Client: This site on the flagellar secretion chaperone FliS, from Bacillota, mixes greasy helical surfaces with charged and amide side chains. How can a nanobody cover the former while satisfying the latter?

Target: MAINNPYQQYKQNSINTATPAELTLMLYNGAIKFSLMAKMAMEEKNIEKTNEAILRAQAIVQELNMTLNMDYEISKEFRALYTFVLEKLLDANIQKKTSIIDDEVMPILEGMRDNWKLAIEEAKKPAGVQNVGSANAGV

Starting nanobody: EVKLVESGGGLVQPGGSLRLSCAASGSISSLLAMGWYRQTPGKQRDLVADIFRGGYTNYGDSVKGRFTISRDNTKNTVYLQMNSLKPEDTAVYYCYGLDYDVNDYWGQGTQVTVSS

Folding the sequences together gives this model.
């Protein structure tokens, strides 16, 4: 693999200097990617790849859940959402039903990612520089 | 470029212990997850254990309670303490890394042999 790809070097530098809030955003993106990979494997009727992708998506959501700072009130809401996503990933895997991923998992993960993006951008404004990243999922 | 370098494999008697180490080096200072897979001849690689940067861990069913994974983020190193080793644990053990773009990285493997 060519290691001098400018986009790969740029991405690597961003990870090495990312704030905790930016790393959390990357976790949402990873959970989304594995959930989509699970959907594709279900469409191929590949049980082994489906199980692997679901377990990977669940592991990322568990990492998000485990690193929540419960000192923030909003973290209770995030924990409830993470718990729901974990349950729906399990349900989708047991039933091999892609509609659970499309209708119940993806809207939550994408919504949380998008809201997290907005919170990061709002915190960069002069009046809004506060503890956005200290809660892993807080405000 | 990320490189994974394993150490600590070898020959041990049943019931014994080994400790594997894997260090990540190169241009990346943080992997989302690090861990170990193992492979016996003629079989697919199986998860032994992994650990995420924030501390979440997974273990394969056959090693739960006997193996312990830990991670030193300041050294970019993951450790696998293997206790109560059985002949069935004989395999090539591969260090594994997962980055935040969900790309997989593999070490060269280290042989663990459990035999009397």
């Amino acid at each position: 693999m060519a290691i001098n790809n400018p986009y790969q070097q740029y991405k690597q530098n961003s990870i090495n200097t990312a704030t905790p809030a930016e790393l959390t955003l990357m976790l949402y993106n990873g959970a989304i990617k594995f959930s989509l990979m699970a959907k594709m494997a279900m469409e191929e009727k590949n049980i082994e790849k489906t199980n692997e992708a679901i377990l990977r998506a669940q592991a990322i959501v568990q990492e998000l859940n485990m690193t929540l700072n419960m000192d923030y009130e909003i973290s209770k809401e995030f924990r409830a959402l993470y718990t729901f996503v974990l349950e729906k990933l399990l349900d989708a895997n047991i039933q091999k039903k892609t509609s659970i991923i499309d209708d119940e998992v993806m809207p939550i993960l994408e919504g949380m990612r998008d809201n997290w993006k907005l919170a990061i951008e709002e915190a960069k404004k002069p009046a809004g520089v506060q503890n956005v990243g200290s809660a892993n999922a807080g405000v | 470029e990320v490189k994974l370098v394993e150490s600590g494999g070898g020959l041990v008697q049943p019931g014994g212990s080994l400790r594997l180490s894997c260090a990540a080096s190169g241009s990346i200072s943080s992997l989302l997850a690090m861990g170990w897979y193992r492979q016996t001849p003629g079989k697919q690689r199986d998860l032994v254990a992994d650990i995420f940067r924030g501390g979440y861990t997974n273990y394969g069913d056959s090693v739960k309670g006997r193996f312990t994974i830990s991670r030193d983020n300041t050294k970019n190193t993951v450790y696998l303490q293997m206790n109560s080793l059985k002949p069935e644990d004989t395999a090539v053990y591969y260090c594994y890394g997962l980055d935040y773009d969900v790309n997989d990285y593999w070490g060269q493997g280290t042989q663990v042999t459990v035999s009397s």

Consultant: All the structures and outcomes here are computed estimates, with no measurement behind them. Numbering runs sequentially along each chain, without an antibody scheme. Initially, CDR1 meets the target's Gln12 and Asn16, CDR2 lies along the helix bearing Ala59 and Met66, and CDR3 covers hydrophobic target residues from Ile15 to Phe34.

Client: Take Ser27Thr, Asp50Tyr and Tyr56Leu. Binder Ser27 grazes target Gln12 and Asn16, binder Asp50 has no steady partner, and Tyr56 rests against target Ala59, Gln62 and Met66.

Consultant: The variant scores far below the parent sequence, meaning the best design so far. It has no reliable placement on FliS, and the three effects cannot be separated.

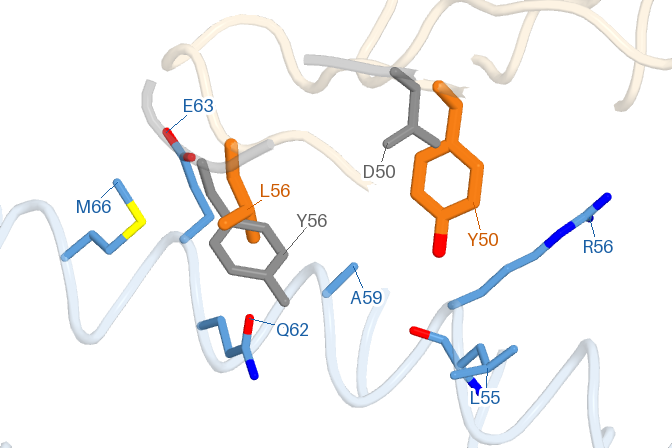
Tyr56Leu and Asp50Tyr near target Arg56, Ala59 and Met66, with old side chains gray, new ones orange and target residues blue. Only one of the repeated predictions is pictured each time, with dashes for its possible hydrogen bonds; the text goes by what most predictions agree on, which may be fewer bonds.

Client: What about Arg53Asp, Gly54Tyr and Tyr56Leu? Binder Arg53 only brushes target Leu23 and Glu63, while the Gly54 backbone hydrogen-bonds to that glutamate.

Consultant: The calculation strongly disfavors them and settles on no convincing complex. Crowding, repulsion from target Glu63 or loss of the Tyr56 ring could each contribute.

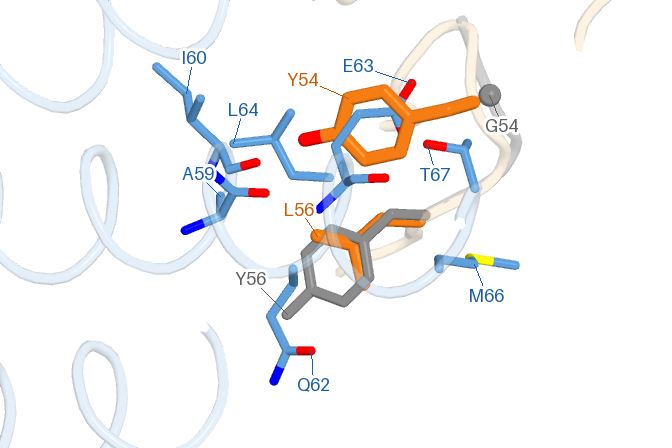
Gly54Tyr and Tyr56Leu overlaid on the parent pose, near target Ala59, Glu63 and Met66.

Client: And Gly55Leu alone? This glycine hardly reaches target Glu63 and Met66.

Consultant: It is predicted to be highly deleterious, leaving the binding mode uncertain. With so little contact to lose, the turn may need glycine's backbone freedom or lack room for leucine.

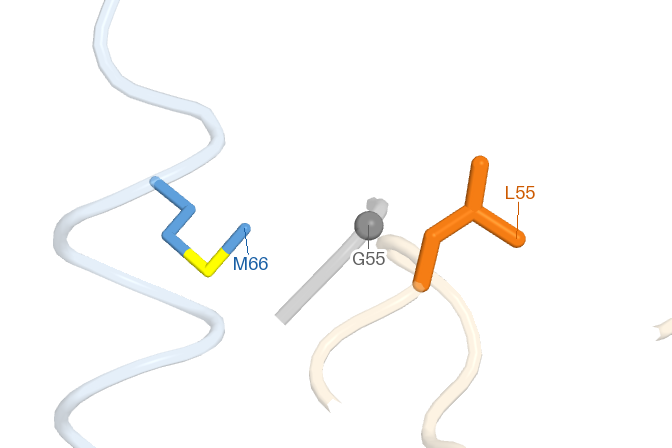
Gly55Leu beside target Met66.

Client: Tyr56Ala trims the ring lying on target Ala59, Gln62 and Met66 to a methyl group. What follows?

Consultant: The modelled interaction gets much weaker, and no dependable pose remains. This isolates the binder's Tyr56, whose broad face probably covers the helix as a methyl cannot.

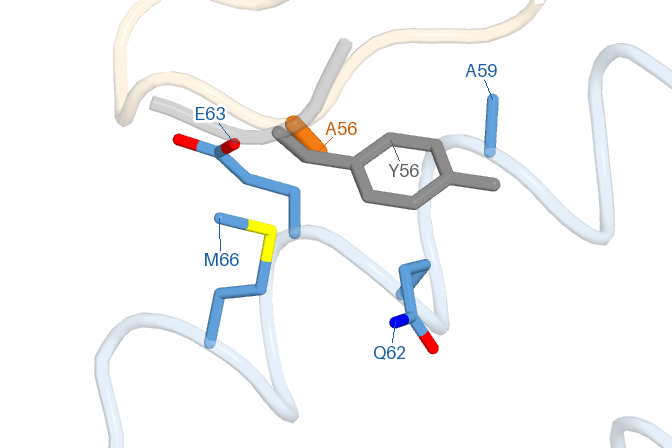
Tyr56Ala facing target Ala59, Gln62 and Met66.

Client: Suppose Tyr56Arg replaces that ring, alongside Ser27Thr and Ser30Gly. Both serines lightly touch the region around target Asn16.

Consultant: That variant falls far below the parent sequence and cannot be placed with confidence. A flexible, charged arginine may be a poor substitute for the ring, though the CDR1 mutations could also matter.

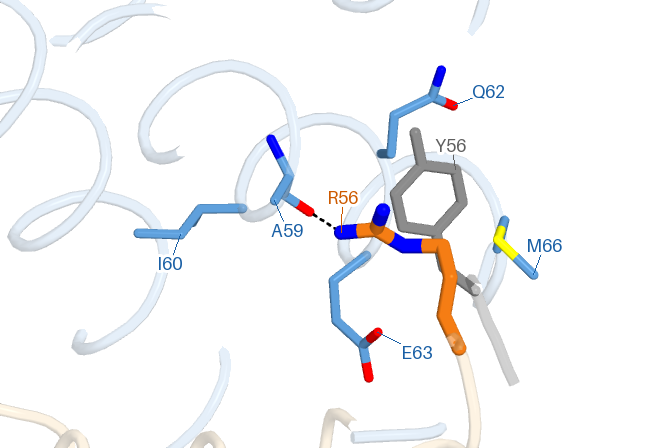
Tyr56Arg near target Ala59, Gln62, Glu63 and Met66.

Client: How does Tyr56Ile fare on the same patch around target Met66?

Consultant: It is heavily disfavored, with no trustworthy pose. Hydrophobicity alone seems insufficient, perhaps because branched isoleucine lacks tyrosine's reach and flatness.

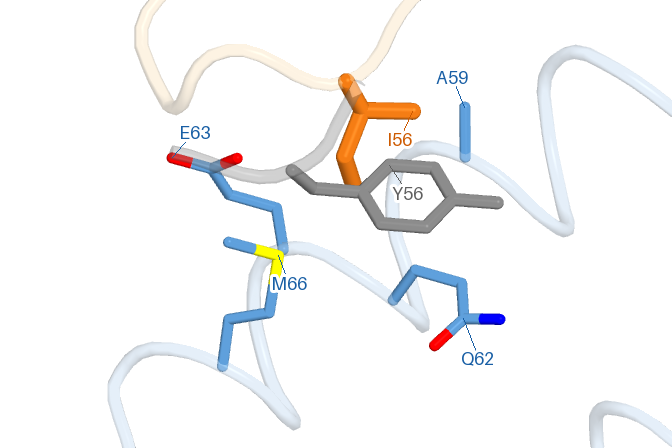
Tyr56Ile opposite target Ala59, Gln62 and Met66.

Client: Consider Phe52Tyr with Tyr96Gln. Binder Phe52 contacts target Ala59, Ile60 and Glu63, and binder Tyr96 both leans on and hydrogen-bonds to target Arg56.

Consultant: The modelled interaction gets stronger, so both mutations enter the parent sequence. Tyr52 keeps only the contact with target Ala59, and Gln96 scarcely reaches the arginine. These sparser contacts do not explain the gain, and neither mutation can take sole credit.

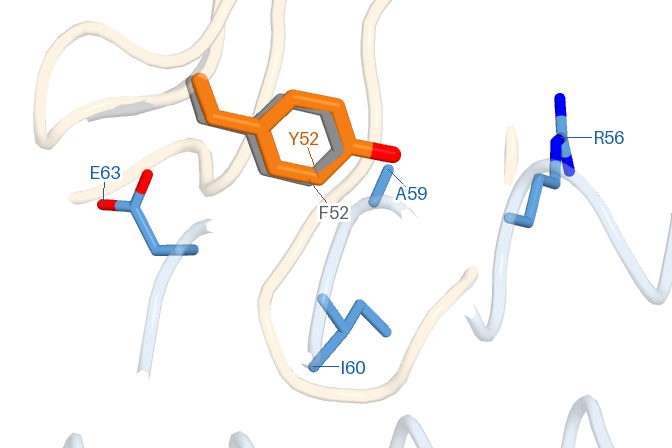
Phe52Tyr among target Arg56, Ala59, Ile60 and Glu63.

Client: What of Ser29Ile, Tyr56Asn and Tyr100Asp? Besides the ring near target Met66, they replace a serine hydrogen-bonded to target Asn16 and a tyrosine nestled among target Ile15, Leu23, Met26 and Leu27.

Consultant: Together they are predicted to be severely deleterious. Ile29 loses the hydrogen bonds, Asp100 retains only target Met26, and binder Leu32 leaves target Ile60. Asn56 bonds to the backbone of target Ala59 and still touches Gln62 and Met66. Putting a carboxylate in a greasy patch is plausibly part of the cost.

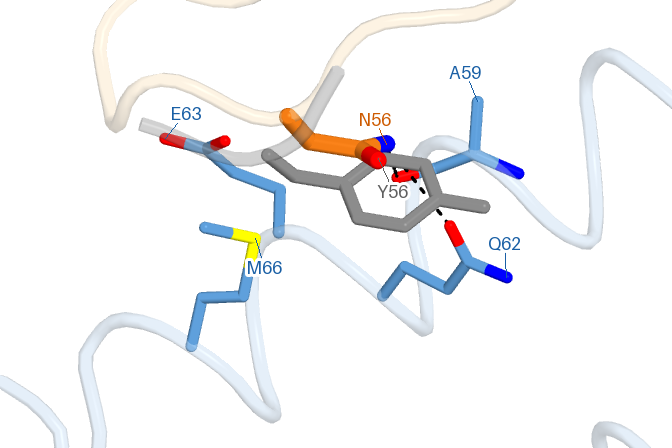
Tyr56Asn alongside target Ala59, Gln62 and Met66.

Client: And Tyr52Val with Tyr100Arg, replacing the rings on target Ala59 and in that greasy patch?

Consultant: The pair scores far below the parent sequence, without a credible bound arrangement. The patch may resist charge of either sign, although neither mutation of Tyr100 comes alone.

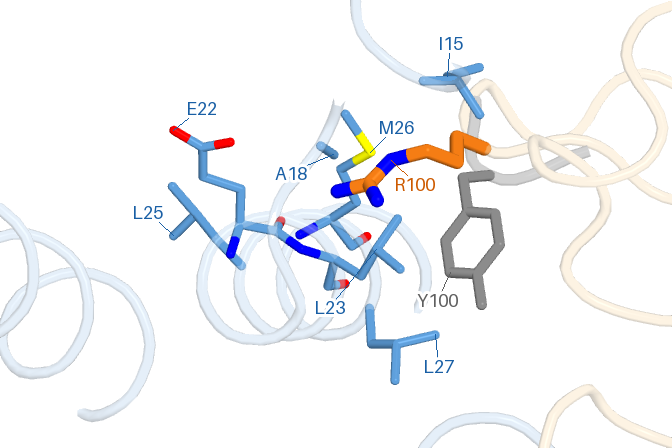
Tyr100Arg superimposed on the parent pose, near target Ile15, Leu23, Met26 and Leu27.

Client: How about Tyr56Lys and Asn58Val? The tyrosine covers target Ala59, Gln62 and Met66, while the asparagine skims target Leu55 and Ala59.

Consultant: Predicted binding weakens sharply. Val58 meets target Leu55, but Lys56 keeps only target Ala59, which again suggests that the ring's coverage matters. Elsewhere, binder Asp50 gains a salt bridge to target Arg56, binder Asp46 approaches the like-charged target Glu48, and Ser29 loses its backbone bond to target Asn16.

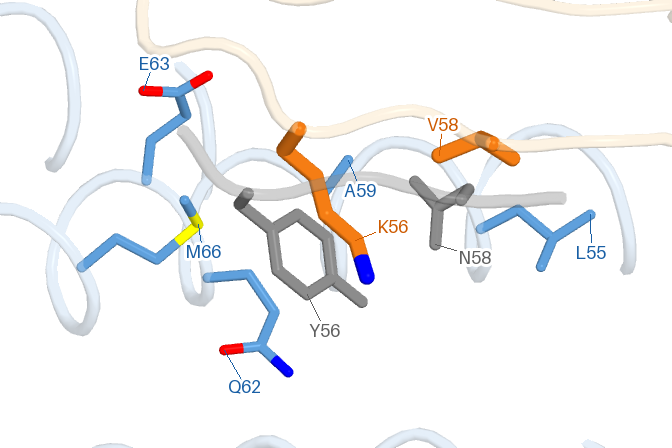
Tyr56Lys and Asn58Val along target Leu55, Ala59, Gln62 and Met66.

Client: Gly54Ala adds a methyl where the binder backbone hydrogen-bonds to target Glu63. What happens?

Consultant: The calculation favors it, and it joins the parent sequence. The hydrogen bond persists. The methyl may steady the loop or add a little packing near target Met66.

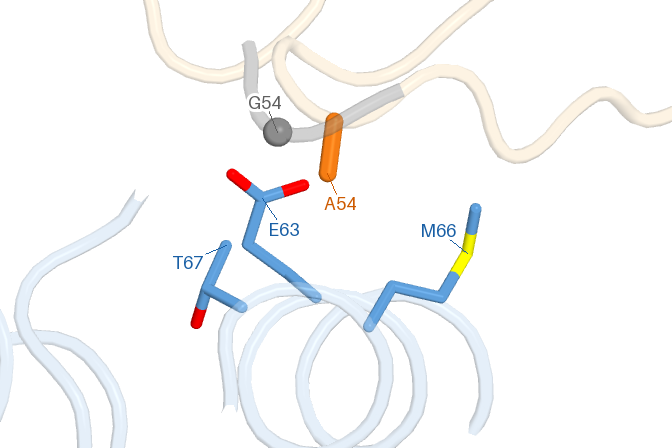
Gly54Ala next to target Glu63, Met66 and Thr67.

Client: Now take Ser27Asn, Asn58Ile and Asp101Leu. In this parent, the serine's backbone bonds to target Asn16, the asparagine touches target Leu55, and the aspartate forms a salt bridge with target Lys11.

Consultant: The combination is predicted to be beneficial, and all three are carried forward. Asn27 hydrogen-bonds to target Asn13 and Asn16, Ile58 sits against target Leu55, and Leu101 contacts target Lys11, Ile15 and Met26. Burying nonpolar surface may repay the lost salt bridge, but the gain belongs to the set.

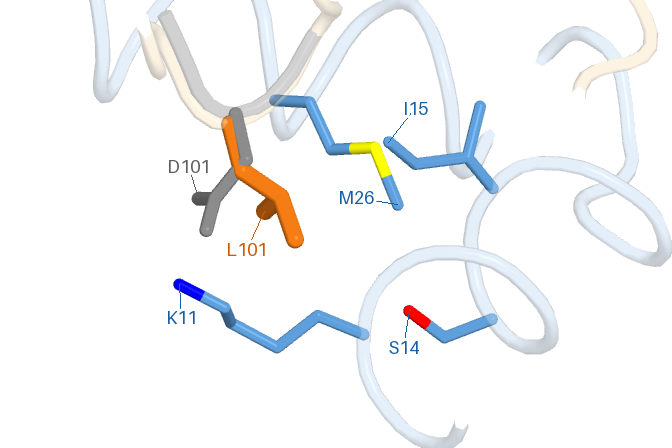
Asp101Leu among target Lys11, Ile15 and Met26.

Client: What do Tyr52Phe and Ile58Gly do, given that the old side chains rest on target Ala59 and Leu55, respectively?

Consultant: The modelled interaction gets weaker. Phe52 still reaches target Ala59, whereas Gly58 has no lasting contact. In CDR1, Asn27 and Ser29 lose hydrogen bonding, although Ser30 picks up target Ile15. Uncovering target Leu55 is a likely cost, and the missing hydroxyl may be another.

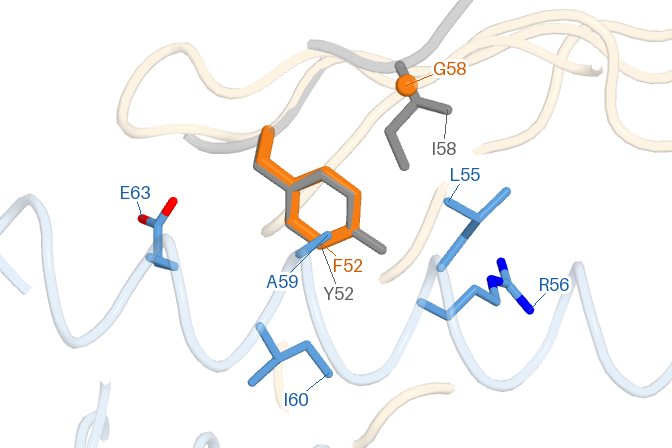
Tyr52Phe and Ile58Gly near target Leu55, Arg56 and Ala59.

Client: And Asn27Leu with Tyr52Val? The asparagine bonds to target Asn13 and Asn16, and the tyrosine lies on target Ala59.

Consultant: This variant scores below the parent sequence. The new leucine touches target Gln12 and makes a backbone bond to Asn16, while binder Ser29 loses its own. Val52 contacts target Ala59 and Glu63, and binder Tyr37 gains target Glu52. The added packing may not compensate for the disrupted polar network.

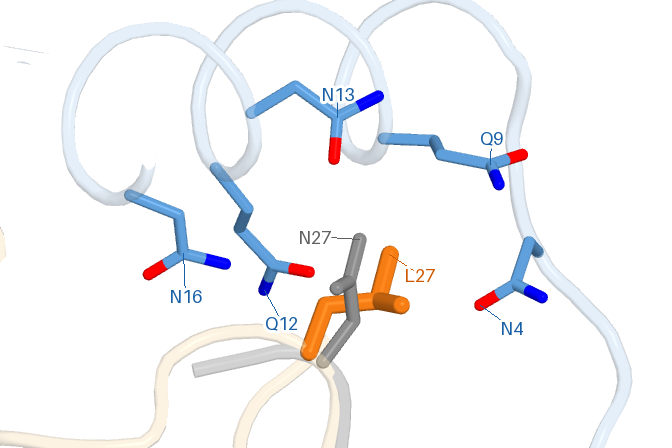
Asn27Leu beside target Gln12, Asn13 and Asn16.

Client: Asp104Tyr replaces a salt-bridge partner of target Arg56. How does that compare?

Consultant: It is predicted to be neutral, so the parent sequence stands. Tyr104 settles against target Phe34, while the binder's Asp50, Tyr52 and Gln96 take over polar contacts with the arginine. Binder Asn27 loses its bond to target Asn13. Gains and losses apparently cancel.

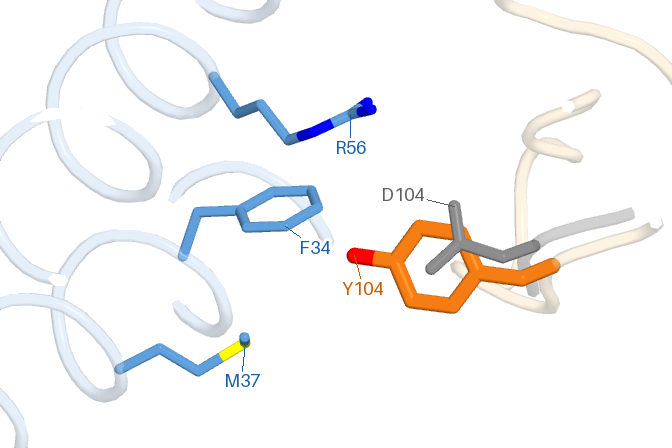
Asp104Tyr near target Phe34, Met37 and Arg56.

Client: Consider Ile58Ser, Asp99Glu and Leu101Phe. The isoleucine touches target Leu55, the aspartate target Ile15, and the leucine target Lys11, Ile15 and Met26.

Consultant: They are strongly disfavored, and no well-defined complex emerges. Larger side chains may crowd CDR3 while serine gives up nonpolar contact, but the cause is unresolved.

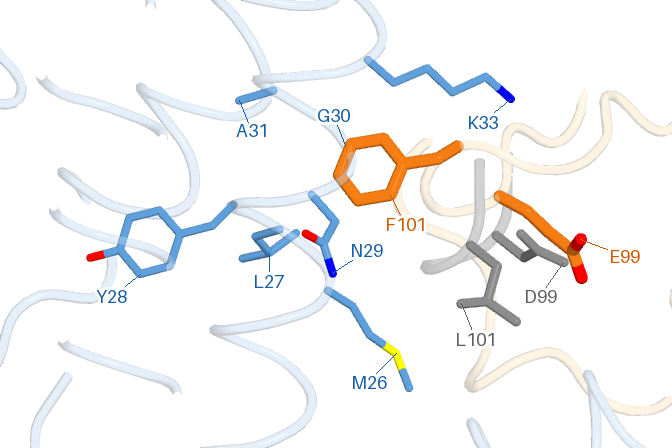
Leu101Phe and Asp99Glu laid onto the parent pose, near target Met26, Gly30 and Lys33.

Client: What about Asn103Gln, which lengthens a side chain hydrogen-bonded to target Lys11?

Consultant: Predicted binding is essentially unchanged, and the parent sequence keeps asparagine. Gln103 only grazes the lysine, suggesting that this bond contributes little.

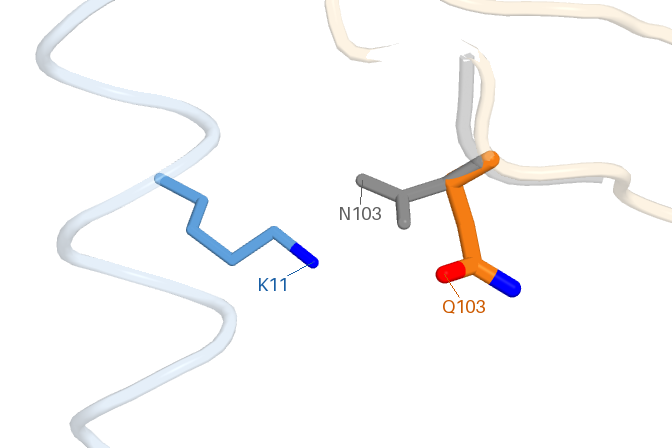
Asn103Gln beside target Lys11.

Client: Which design comes out best overall?

Consultant: The one carrying Ser27Asn, Phe52Tyr, Gly54Ala, Asn58Ile, Tyr96Gln and Asp101Leu. It scores far above the start and has a confidently predicted interface.

Final nanobody: EVKLVESGGGLVQPGGSLRLSCAASGNISSLLAMGWYRQTPGKQRDLVADIYRAGYTIYGDSVKGRFTISRDNTKNTVYLQMNSLKPEDTAVYYCQGLDYLVNDYWGQGTQVTVSS

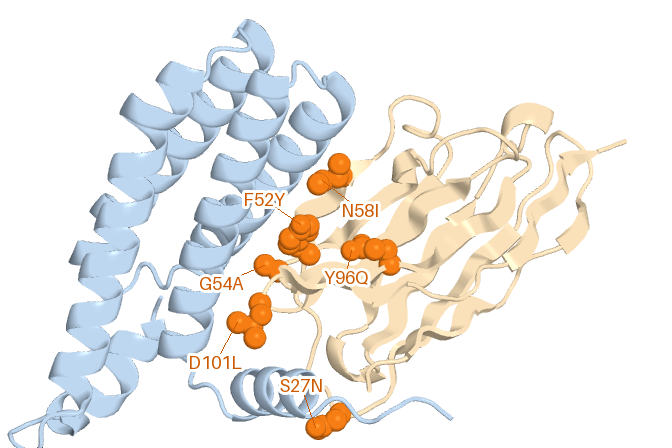
The whole final complex, with FliS pale blue, the nanobody pale orange and side chains that differ from the start as orange spheres.

Client: So what does this target want from a binder?

Consultant: The predictions favor two aromatic anchors: binder Tyr56 on the helix around target Ala59 and Gln62, and Tyr100 among target Ile15, Leu23, Met26 and Leu27. Single mutations support the first, while the second rests on combined variants. Beside them, the favored design places aliphatic Ile58 on target Leu55 and Leu101 on target Ile15 and Met26, with polar Asn27 and Ser29 bonding to the target's asparagines. Tyr52 and Gln96 are favored as a pair, and the CDR2 turn does best with small residues, Ala54 and Gly55.

Binder positions 103 and 104 show some freedom. The calculations argue against replacing Tyr56 or putting bulk in the turn and, less directly, against charge at binder position 100, stripping the side chain from position 58, or trading CDR1 hydrogen bonds for hydrophobic contact.